# Designing a minibinder against a RelE/ParE family toxin

The target is a bacterial toxin of the RelE/ParE family, part of a type II toxin-antitoxin system.

Target sequence: MYEIIYTLEVEGDLNLFRRFEQRLILDGIDEMLLYEPDVETKNRKRLRPDSITEWELRLGKFRVFYDVHAPARIVKVEAIGYKRGSRLFLHGEEYDL

Starting binder, 66 residues: MITADELIMWLAEVKRNRELTEEQEKKWREIIHFALDLASKKGKDVSEEDKEKMNKYREEFKKLLQ

The predicted pose of the binder on its target:
Amino acid sequence: MYEIIYTLEVEGDLNLFRRFEQRLILDGIDEMLLYEPDVETKNRKRLRPDSITEWELRLGKFRVFYDVHAPARIVKVEAIGYKRGSRLFLHGEEYDL
Amino acid sequence: MITADELIMWLAEVKRNRELTEEQEKKWREIIHFALDLASKKGKDVSEEDKEKMNKYREEFKKLLQ
């Protein structure tokens, strides 16, 4: 089972979502990243090397960007954003993928 | 001389083997974020100051665990 840690920036950004959205995101992270976070599935995708993180987790419209330290069994969540159509938003601003 | 990966491994072991107090948990999170940031450099440009801070963090946390 992996230990999941959040940057201070992410903890702040979570507060920008509504409470029920925060719970959806955090429950989804616990459901899908506690075991084998570095195995590709429908919801877990490896990103290109020039991306902000190595991995993304897809939870409905939400996108969780994370890195994995497999020897220590630690997941570090670096950013949480959301999609509106094909557009990704991080920190309240549109982000170019 | 401790590496960022060795510090991370030790912190993870401590977290798995005991329940931390609120104060210990806060310090653990401070150190693990620092160590993970250093490890992401993949050995590039880790300064002597960073190495000294890693050792200082380890000693501080050992005391906090006592």
């Amino acid at each position: 089972m992996y230990e999941i840690i959040y940057t201070l920036e992410v903890e702040g950004d979570l507060n920008l979502f509504r409470r029920f959205e925060q719970r959806l995101i955090l429950d989804g992270i616990d459901e899908m990243l506690l075991y084998e976070p570095d195995v590709e599935t429908k919801n877990r995708k490896r990103l290109r090397p020039d991306s902000i993180t190595e991995w993304e987790l897809r939870l409905g419209k939400f996108r969780v960007f994370y890195d994995v330290h497999a020897p220590a069994r630690i997941v570090k969540v670096e950013a949480i954003g959301y999609k509106r159509g094909s557009r990704l938003f991080l920190h309240g601003e549109e982000y170019d993928l | 001389m401790i590496t960022a990966d060795e510090l991370i491994m030790w912190l993870a072991e401590v977290k798995r083997n005991r329940e931390l107090t609120e104060e210990q948990e806060k310090k653990w999170r401070e150190i693990i974020h620092f160590a993970l940031d250093l490890a992401s450099k993949k050995g590039k440009d880790v300064s002597e100051e960073d190495k000294e801070k890693m050792n200082k963090y380890r000693e501080e946390f050992k005391k906090l665990l006592q």

The site is largely a set of strands, offering nonpolar I5 and I74 alongside polar E3, H69 and K76, with P71 and A72 in a short helix. The binder meets it with helices 1 and 2.

All structures and binding outcomes here come from computational prediction, not from experiment. Each trial mutates the reference, meaning the best binder so far, and is compared with it.

## 1. D5N+A12R

Is binding lost with D5N+A12R? Yes, predicted binding declines sharply, and the starting binder remains the reference.

In helix 1, D5 hydrogen-bonds to target H69 and A12 rests against target A72. The variant has no reliable placement, so its contacts are unknown. Arginine may be too large for alanine's spot, though removing the charge at position 5 could also matter.

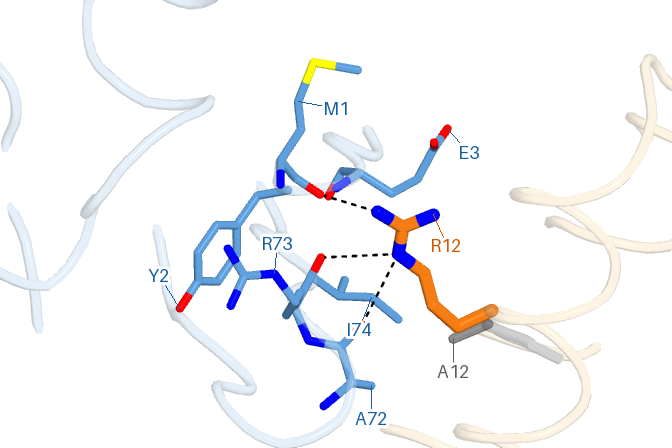
A12R near target A72, R73 and I74, with the old side chain gray, the new one orange and target residues blue. In every panel, a dashed line is a polar contact in that particular model; some don't hold up in repeat predictions, and the text doesn't count them.

## 2. M9I+A12E+L36A

Does M9I+A12E+L36A impair binding? Yes, the model predicts severe impairment, and the mutations are dropped.

M9 and A12 cover target P71 and A72, while L36 in helix 2 lies against target H69 and K76. No convincing complex emerges. Trimming leucine and putting a charge in place of a small nonpolar contact are both plausible costs.

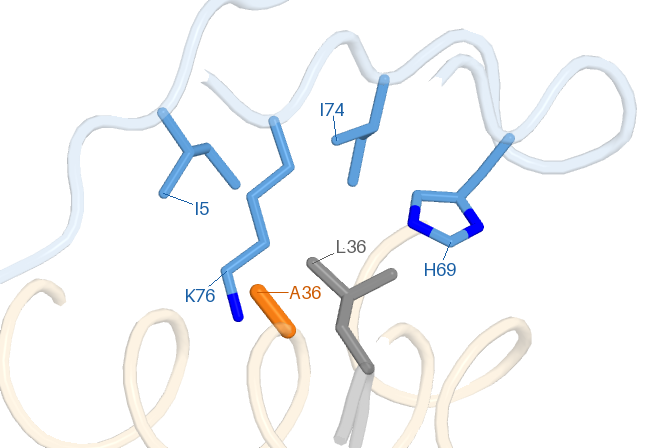
L36A beside target I5, H69, I74 and K76.

## 3. D5E+A12G+R16H

Does D5E+A12G+R16H make a better or a worse binder? A much better one by prediction, and it becomes the reference.

E5 keeps the hydrogen bond to target H69, and G12 only grazes target A72 and I74. Where R16 hydrogen-bonded to the backbone of target A72, H16 bonds to the backbones of both A72 and R73 and packs against target Y2 and R73. Glycine may leave room for the ring to settle, but the three mutations share the credit.

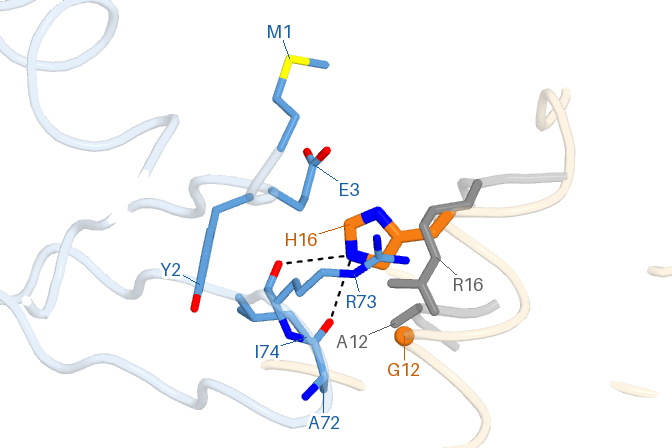
R16H and A12G near target Y2, A72, R73 and I74.

## 4. S40K+M54L

Should S40K+M54L be a priority to make? Yes, predicted binding rises, and both mutations join the reference.

S40 in helix 2 has no lasting contact, whereas the longer, positive K40 forms salt bridges with target D67 and E78. Position 54 in helix 3 stays off the interface. The new charge pairs are the likeliest source of the gain, which comes although binder H33 loses its hydrogen bond to the backbone of target Y6.

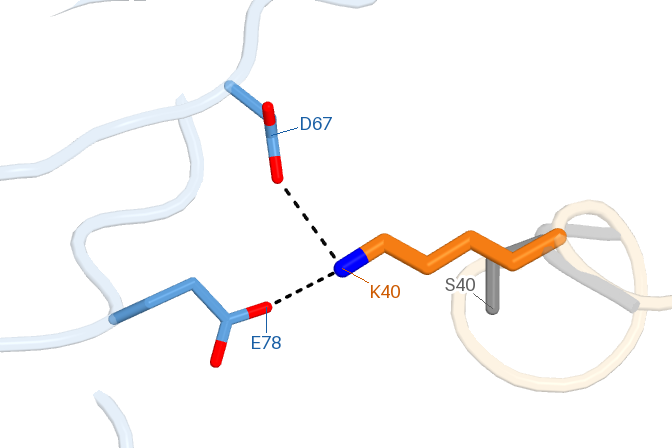
S40K beside target D67 and E78.

## 5. M9K+R58Y

Is M9K+R58Y a favourable change? It is neutral in the prediction, so the reference stands.

K9 keeps methionine's contact with target P71 but gives up A72. Lysine's hydrocarbon stem can probably stand in for part of methionine. Position 58 in helix 3 makes no steady contact before or after.

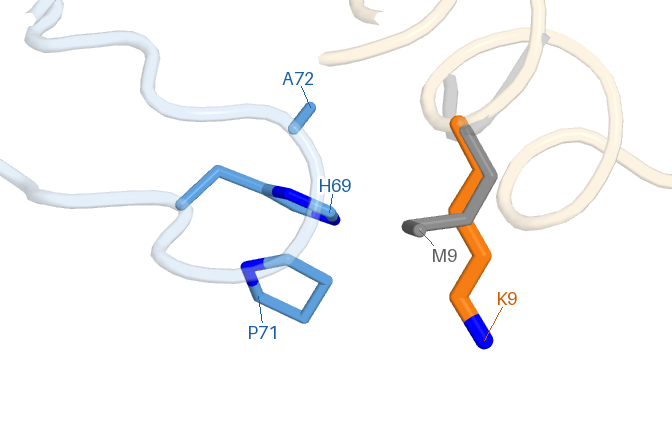
M9K near target H69, P71 and A72.

## 6. E5P+L36F

Is binding lost with E5P+L36F? Yes, modelled binding falls steeply, and neither mutation is kept.

P5 loses glutamate's hydrogen bond and packing with target H69, and proline may also disturb helix 1. F36 adds target I5 and I74 to leucine's contacts, while binder K40 loses its salt bridge to target D67. Touching more residues need not mean fitting better.

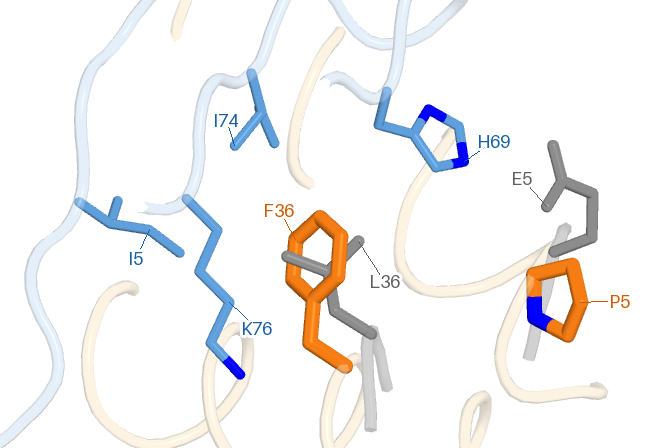
L36F and E5P with target I5, H69, I74 and K76.

## 7. M9L+H16D

Does M9L+H16D impair binding? Yes, heavily, according to the prediction, and the reference is unchanged.

L9 covers target P71 and A72 just as methionine does. D16, however, loses all of histidine's contacts with target Y2, A72 and R73. That makes position 16 the likelier cause: aspartate has no ring to pack and no side-chain hydrogen to donate to a backbone carbonyl.

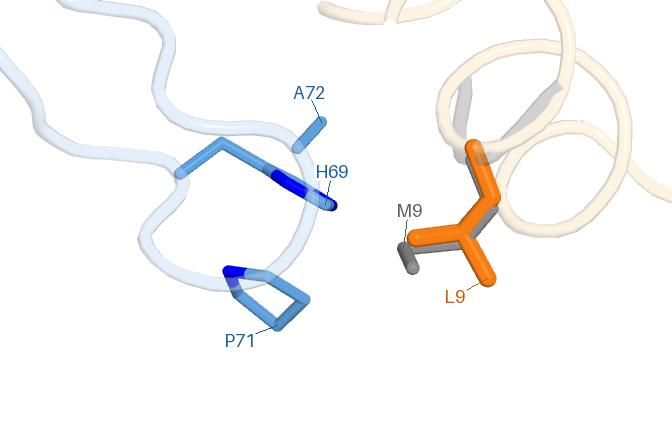
M9L beside target H69, P71 and A72.

## 8. I32V+L36H

Does I32V+L36H make a better or a worse binder? A far worse one in the model, so it is set aside.

In helix 2, I32 sits against target I5 and I74, one turn from L36. The variant cannot be placed with confidence. Shortening one side chain and making the other polar probably weakens this nonpolar patch.

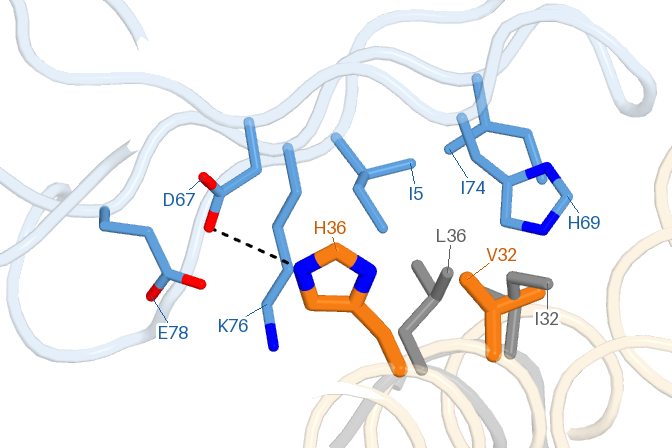
L36H and I32V near target I5, H69, I74 and K76.

## 9. E5L+R29T+L36F

Should E5L+R29T+L36F be a priority? No, predicted binding drops a long way, and the reference holds.

L5 cannot hydrogen-bond to target H69 and only brushes it. T29 in helix 2 loses arginine's salt bridge to target E3. F36 again spreads onto target I5 and I74, while binder H16 loses contact with target Y2. The extra nonpolar contact apparently does not offset these losses.

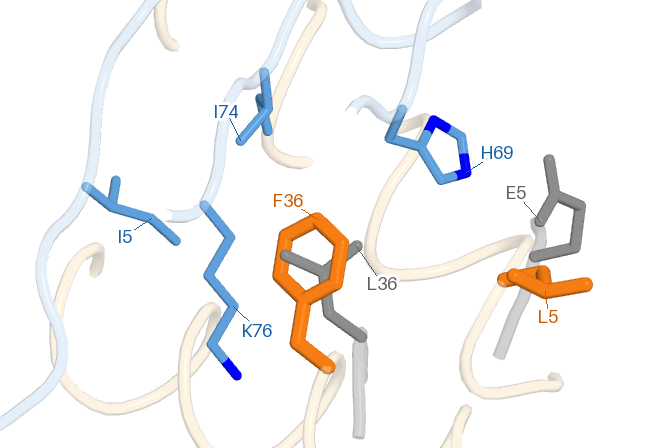
L36F and E5L near target I5, H69, I74 and K76.

## 10. G12I+R29I

Is G12I+R29I favourable? No, it is computed to be strongly unfavourable and is discarded.

No dependable complex is found. G12 lies close to target A72 and I74, where a branched side chain may crowd the interface. I29 also lacks the charge that pairs R29 with target E3.

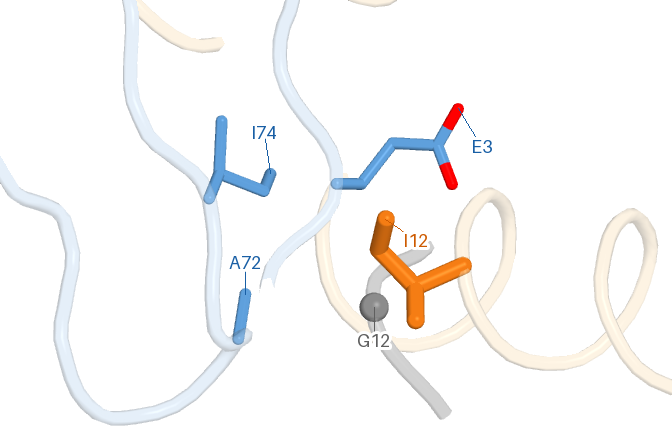
G12I beside target E3, A72 and I74.

## 11. M9L+K15R+I32R

Is binding lost with M9L+K15R+I32R? Yes, predicted binding declines steeply, and the reference stays.

The variant's position on the target is uncertain. L9 preserves its contacts in trial 7, and K15R keeps a positive charge where lysine lies against target E3. I32R is the main suspect, since it puts a charge where isoleucine meets nonpolar target I5 and I74.

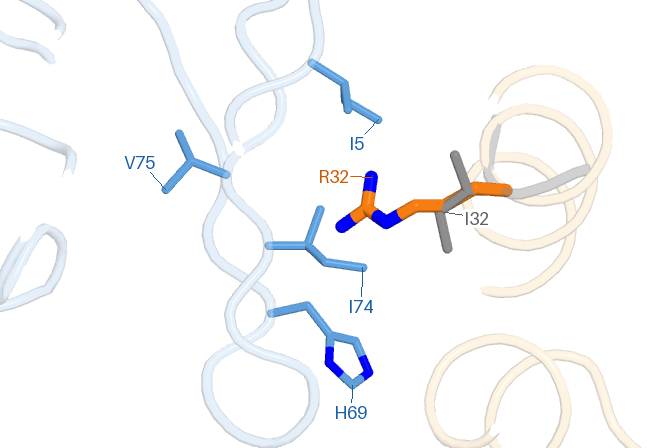
I32R, with the variant laid onto the reference's pose, near target I5, H69, I74 and V75.

## 12. H16A+L36I

Does H16A+L36I impair binding? Yes, a large loss is predicted, and neither mutation is carried forward.

A16 loses histidine's packing and both backbone hydrogen bonds. I36 leaves target H69 and makes only glancing contact with target I5, I74 and K76. Isoleucine matches leucine in size but branches nearer the backbone, which may limit its reach.

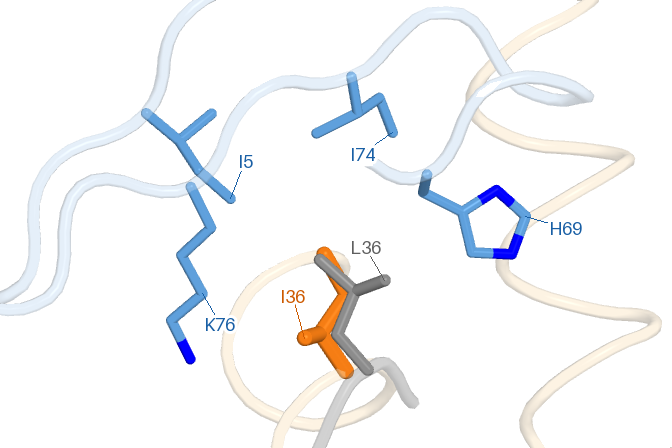
L36I with target I5, H69, I74 and K76.

## 13. I8W+H16D+W28Y

Does I8W+H16D+W28Y make a better or a worse binder? A much worse one by prediction, leaving the reference in place.

I8 in helix 1 meets target H69, and W28 in helix 2 covers target E3 and I5. The variant enlarges the first, shrinks the second and removes the ring at position 16. With no trustworthy complex, their effects cannot be separated.

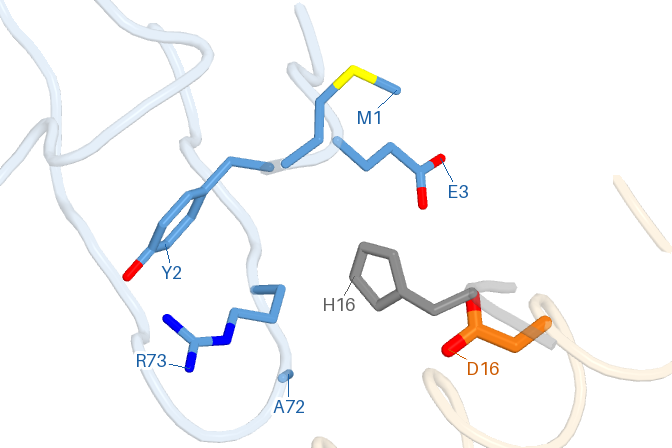
H16D near target Y2, A72 and R73.

## 14. I8F+I32A+H33N

Should I8F+I32A+H33N be a priority? No, expected binding falls sharply, and the variant is dropped.

The model finds no clear binding arrangement. In the reference, I32 and H33 together cover target I5, I74 and T7, and smaller side chains probably leave gaps there. F8 may also be too bulky beside target H69.

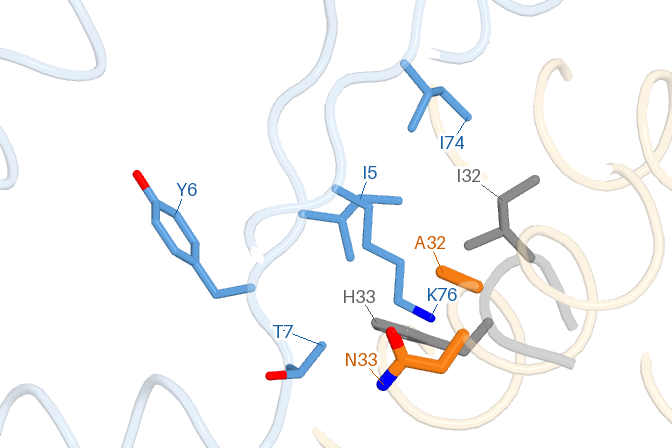
H33N and I32A near target I5, T7 and I74.

## 15. G12A+H16R+K56E

Is G12A+H16R+K56E favourable? No, predicted binding is lower, so the reference is kept.

Positions 12 and 16 revert to their starting residues. A12 packs against target A72 again, and R16 bonds only to that residue's backbone, losing target Y2 and R73. Binder K15 gains a salt bridge to target E3, and position 56 in helix 3 stays off the interface. This supports G12 and H16 as a useful pair without isolating either.

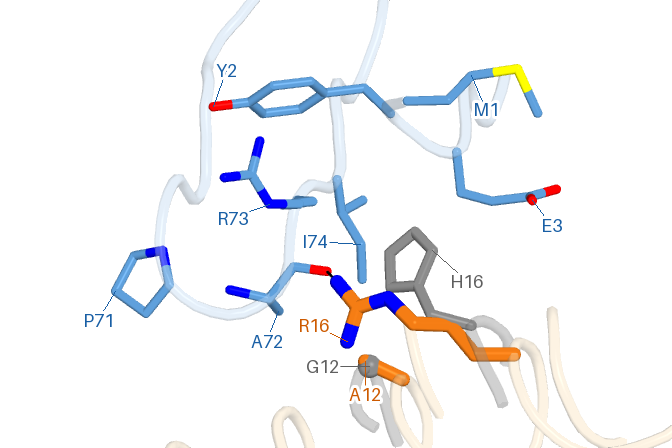
H16R and G12A near target Y2, A72, R73 and I74.

## 16. E5S+M9F

Is binding lost with E5S+M9F? Yes, computed binding declines greatly, and both mutations are left behind.

S5 loses contact with target H69, presumably because it is too short. F9 touches target P71 but not A72. Binder K40 trades its salt bridge to target E78 for a hydrogen bond to the backbone of target I52. Since losing A72 is tolerated in trial 5, position 5 is the stronger suspect.

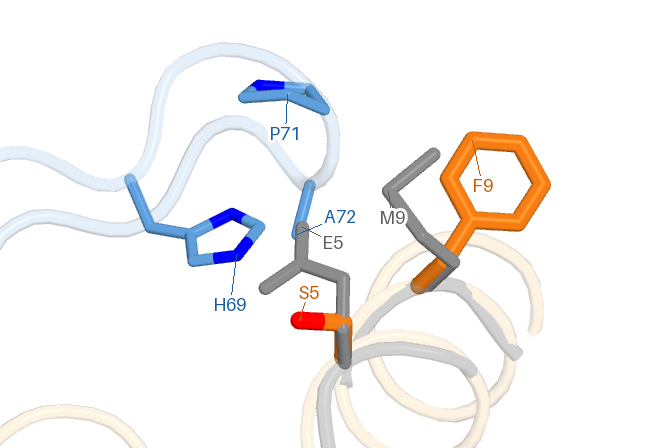
M9F and E5S beside target H69, P71 and A72.

## 17. M9K+A39N

Does M9K+A39N impair binding? No, it improves predicted binding and becomes the reference.

K9 again keeps only target P71. In helix 2, N39 lightly touches target H69, where alanine has no steady contact. Binder K40 exchanges target E78 for the I52 backbone while holding D67. The neutral result with M9K in trial 5 hints at a role for N39, but these contacts do not clearly explain the gain.

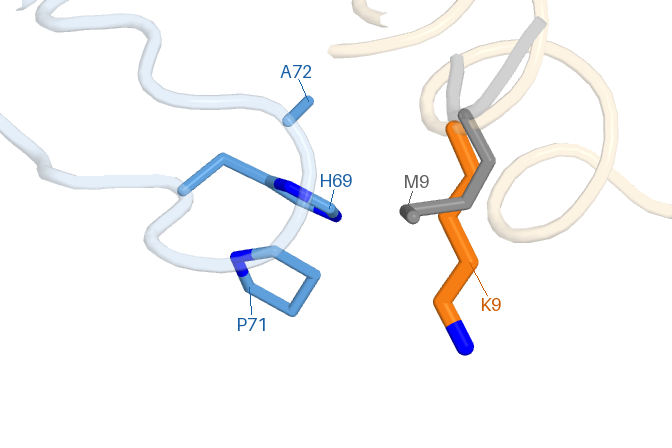
M9K with target H69, P71 and A72.

## 18. I8Y+K40M

Does I8Y+K40M make a better or a worse binder? A far worse one in the prediction, and it is not adopted.

Y8 packs against target A72 instead of H69. Uncharged M40 loses both the salt bridge to target D67 and the hydrogen bond to target I52. Binder E5 also lets go of target H69, and L36 of target K76, suggesting that the disruption spreads across both helices.

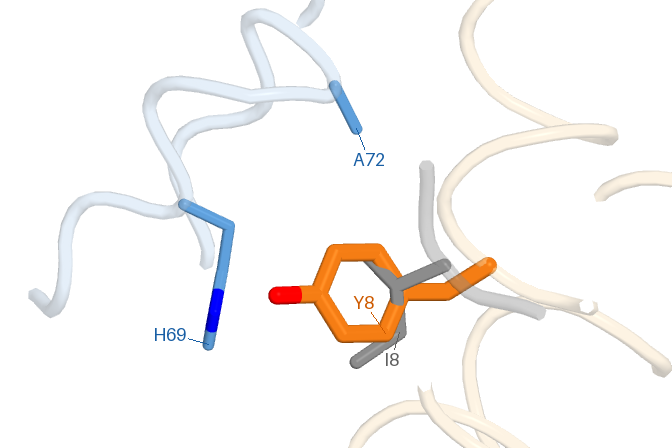
I8Y near target H69 and A72.

## The final design

The best design comes from trial 17 and is predicted to bind far better than the start, with a confidently modelled interface. It carries D5E+M9K+A12G+R16H+A39N+S40K+M54L.

Final sequence: MITAEELIKWLGEVKHNRELTEEQEKKWREIIHFALDLNKKKGKDVSEEDKEKLNKYREEFKKLLQ

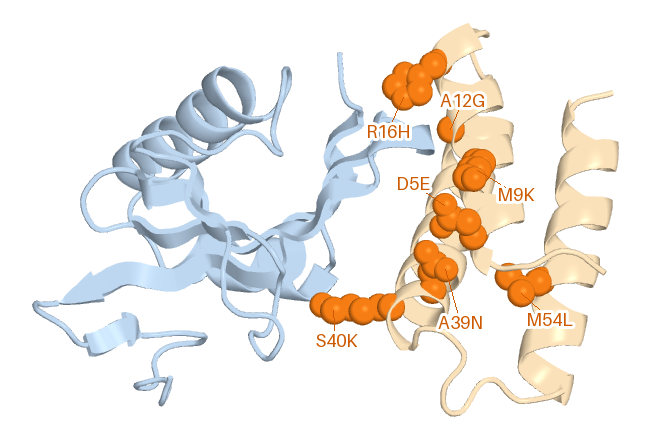
The final complex, with the target pale blue, the binder pale orange and side chains that differ from the start as orange spheres.

## What this target wants from a binder

Every trial changes several residues, so preferences at single positions are inferences.

In helix 2, the predictions favor W28, I32, H33 and L36 covering the patch around target I5 and I74, with leucine reaching target H69 and K76. Charge pairs flank this patch: binder R29 with target E3, binder D37 with target K76, and binder K40 with target D67.

In helix 1, they favor glutamate at 5 and isoleucine at 8 against target H69, glycine at 12, and histidine at 16 to meet target Y2 and the backbone of A72 and R73. Position 9 accepts methionine or lysine against target P71.

They weigh against aromatic rings at 8, larger side chains at 12, shorter or charged ones at 32, any of the tested replacements for L36, and giving up the polar contacts at 5, 16, 29 or 40.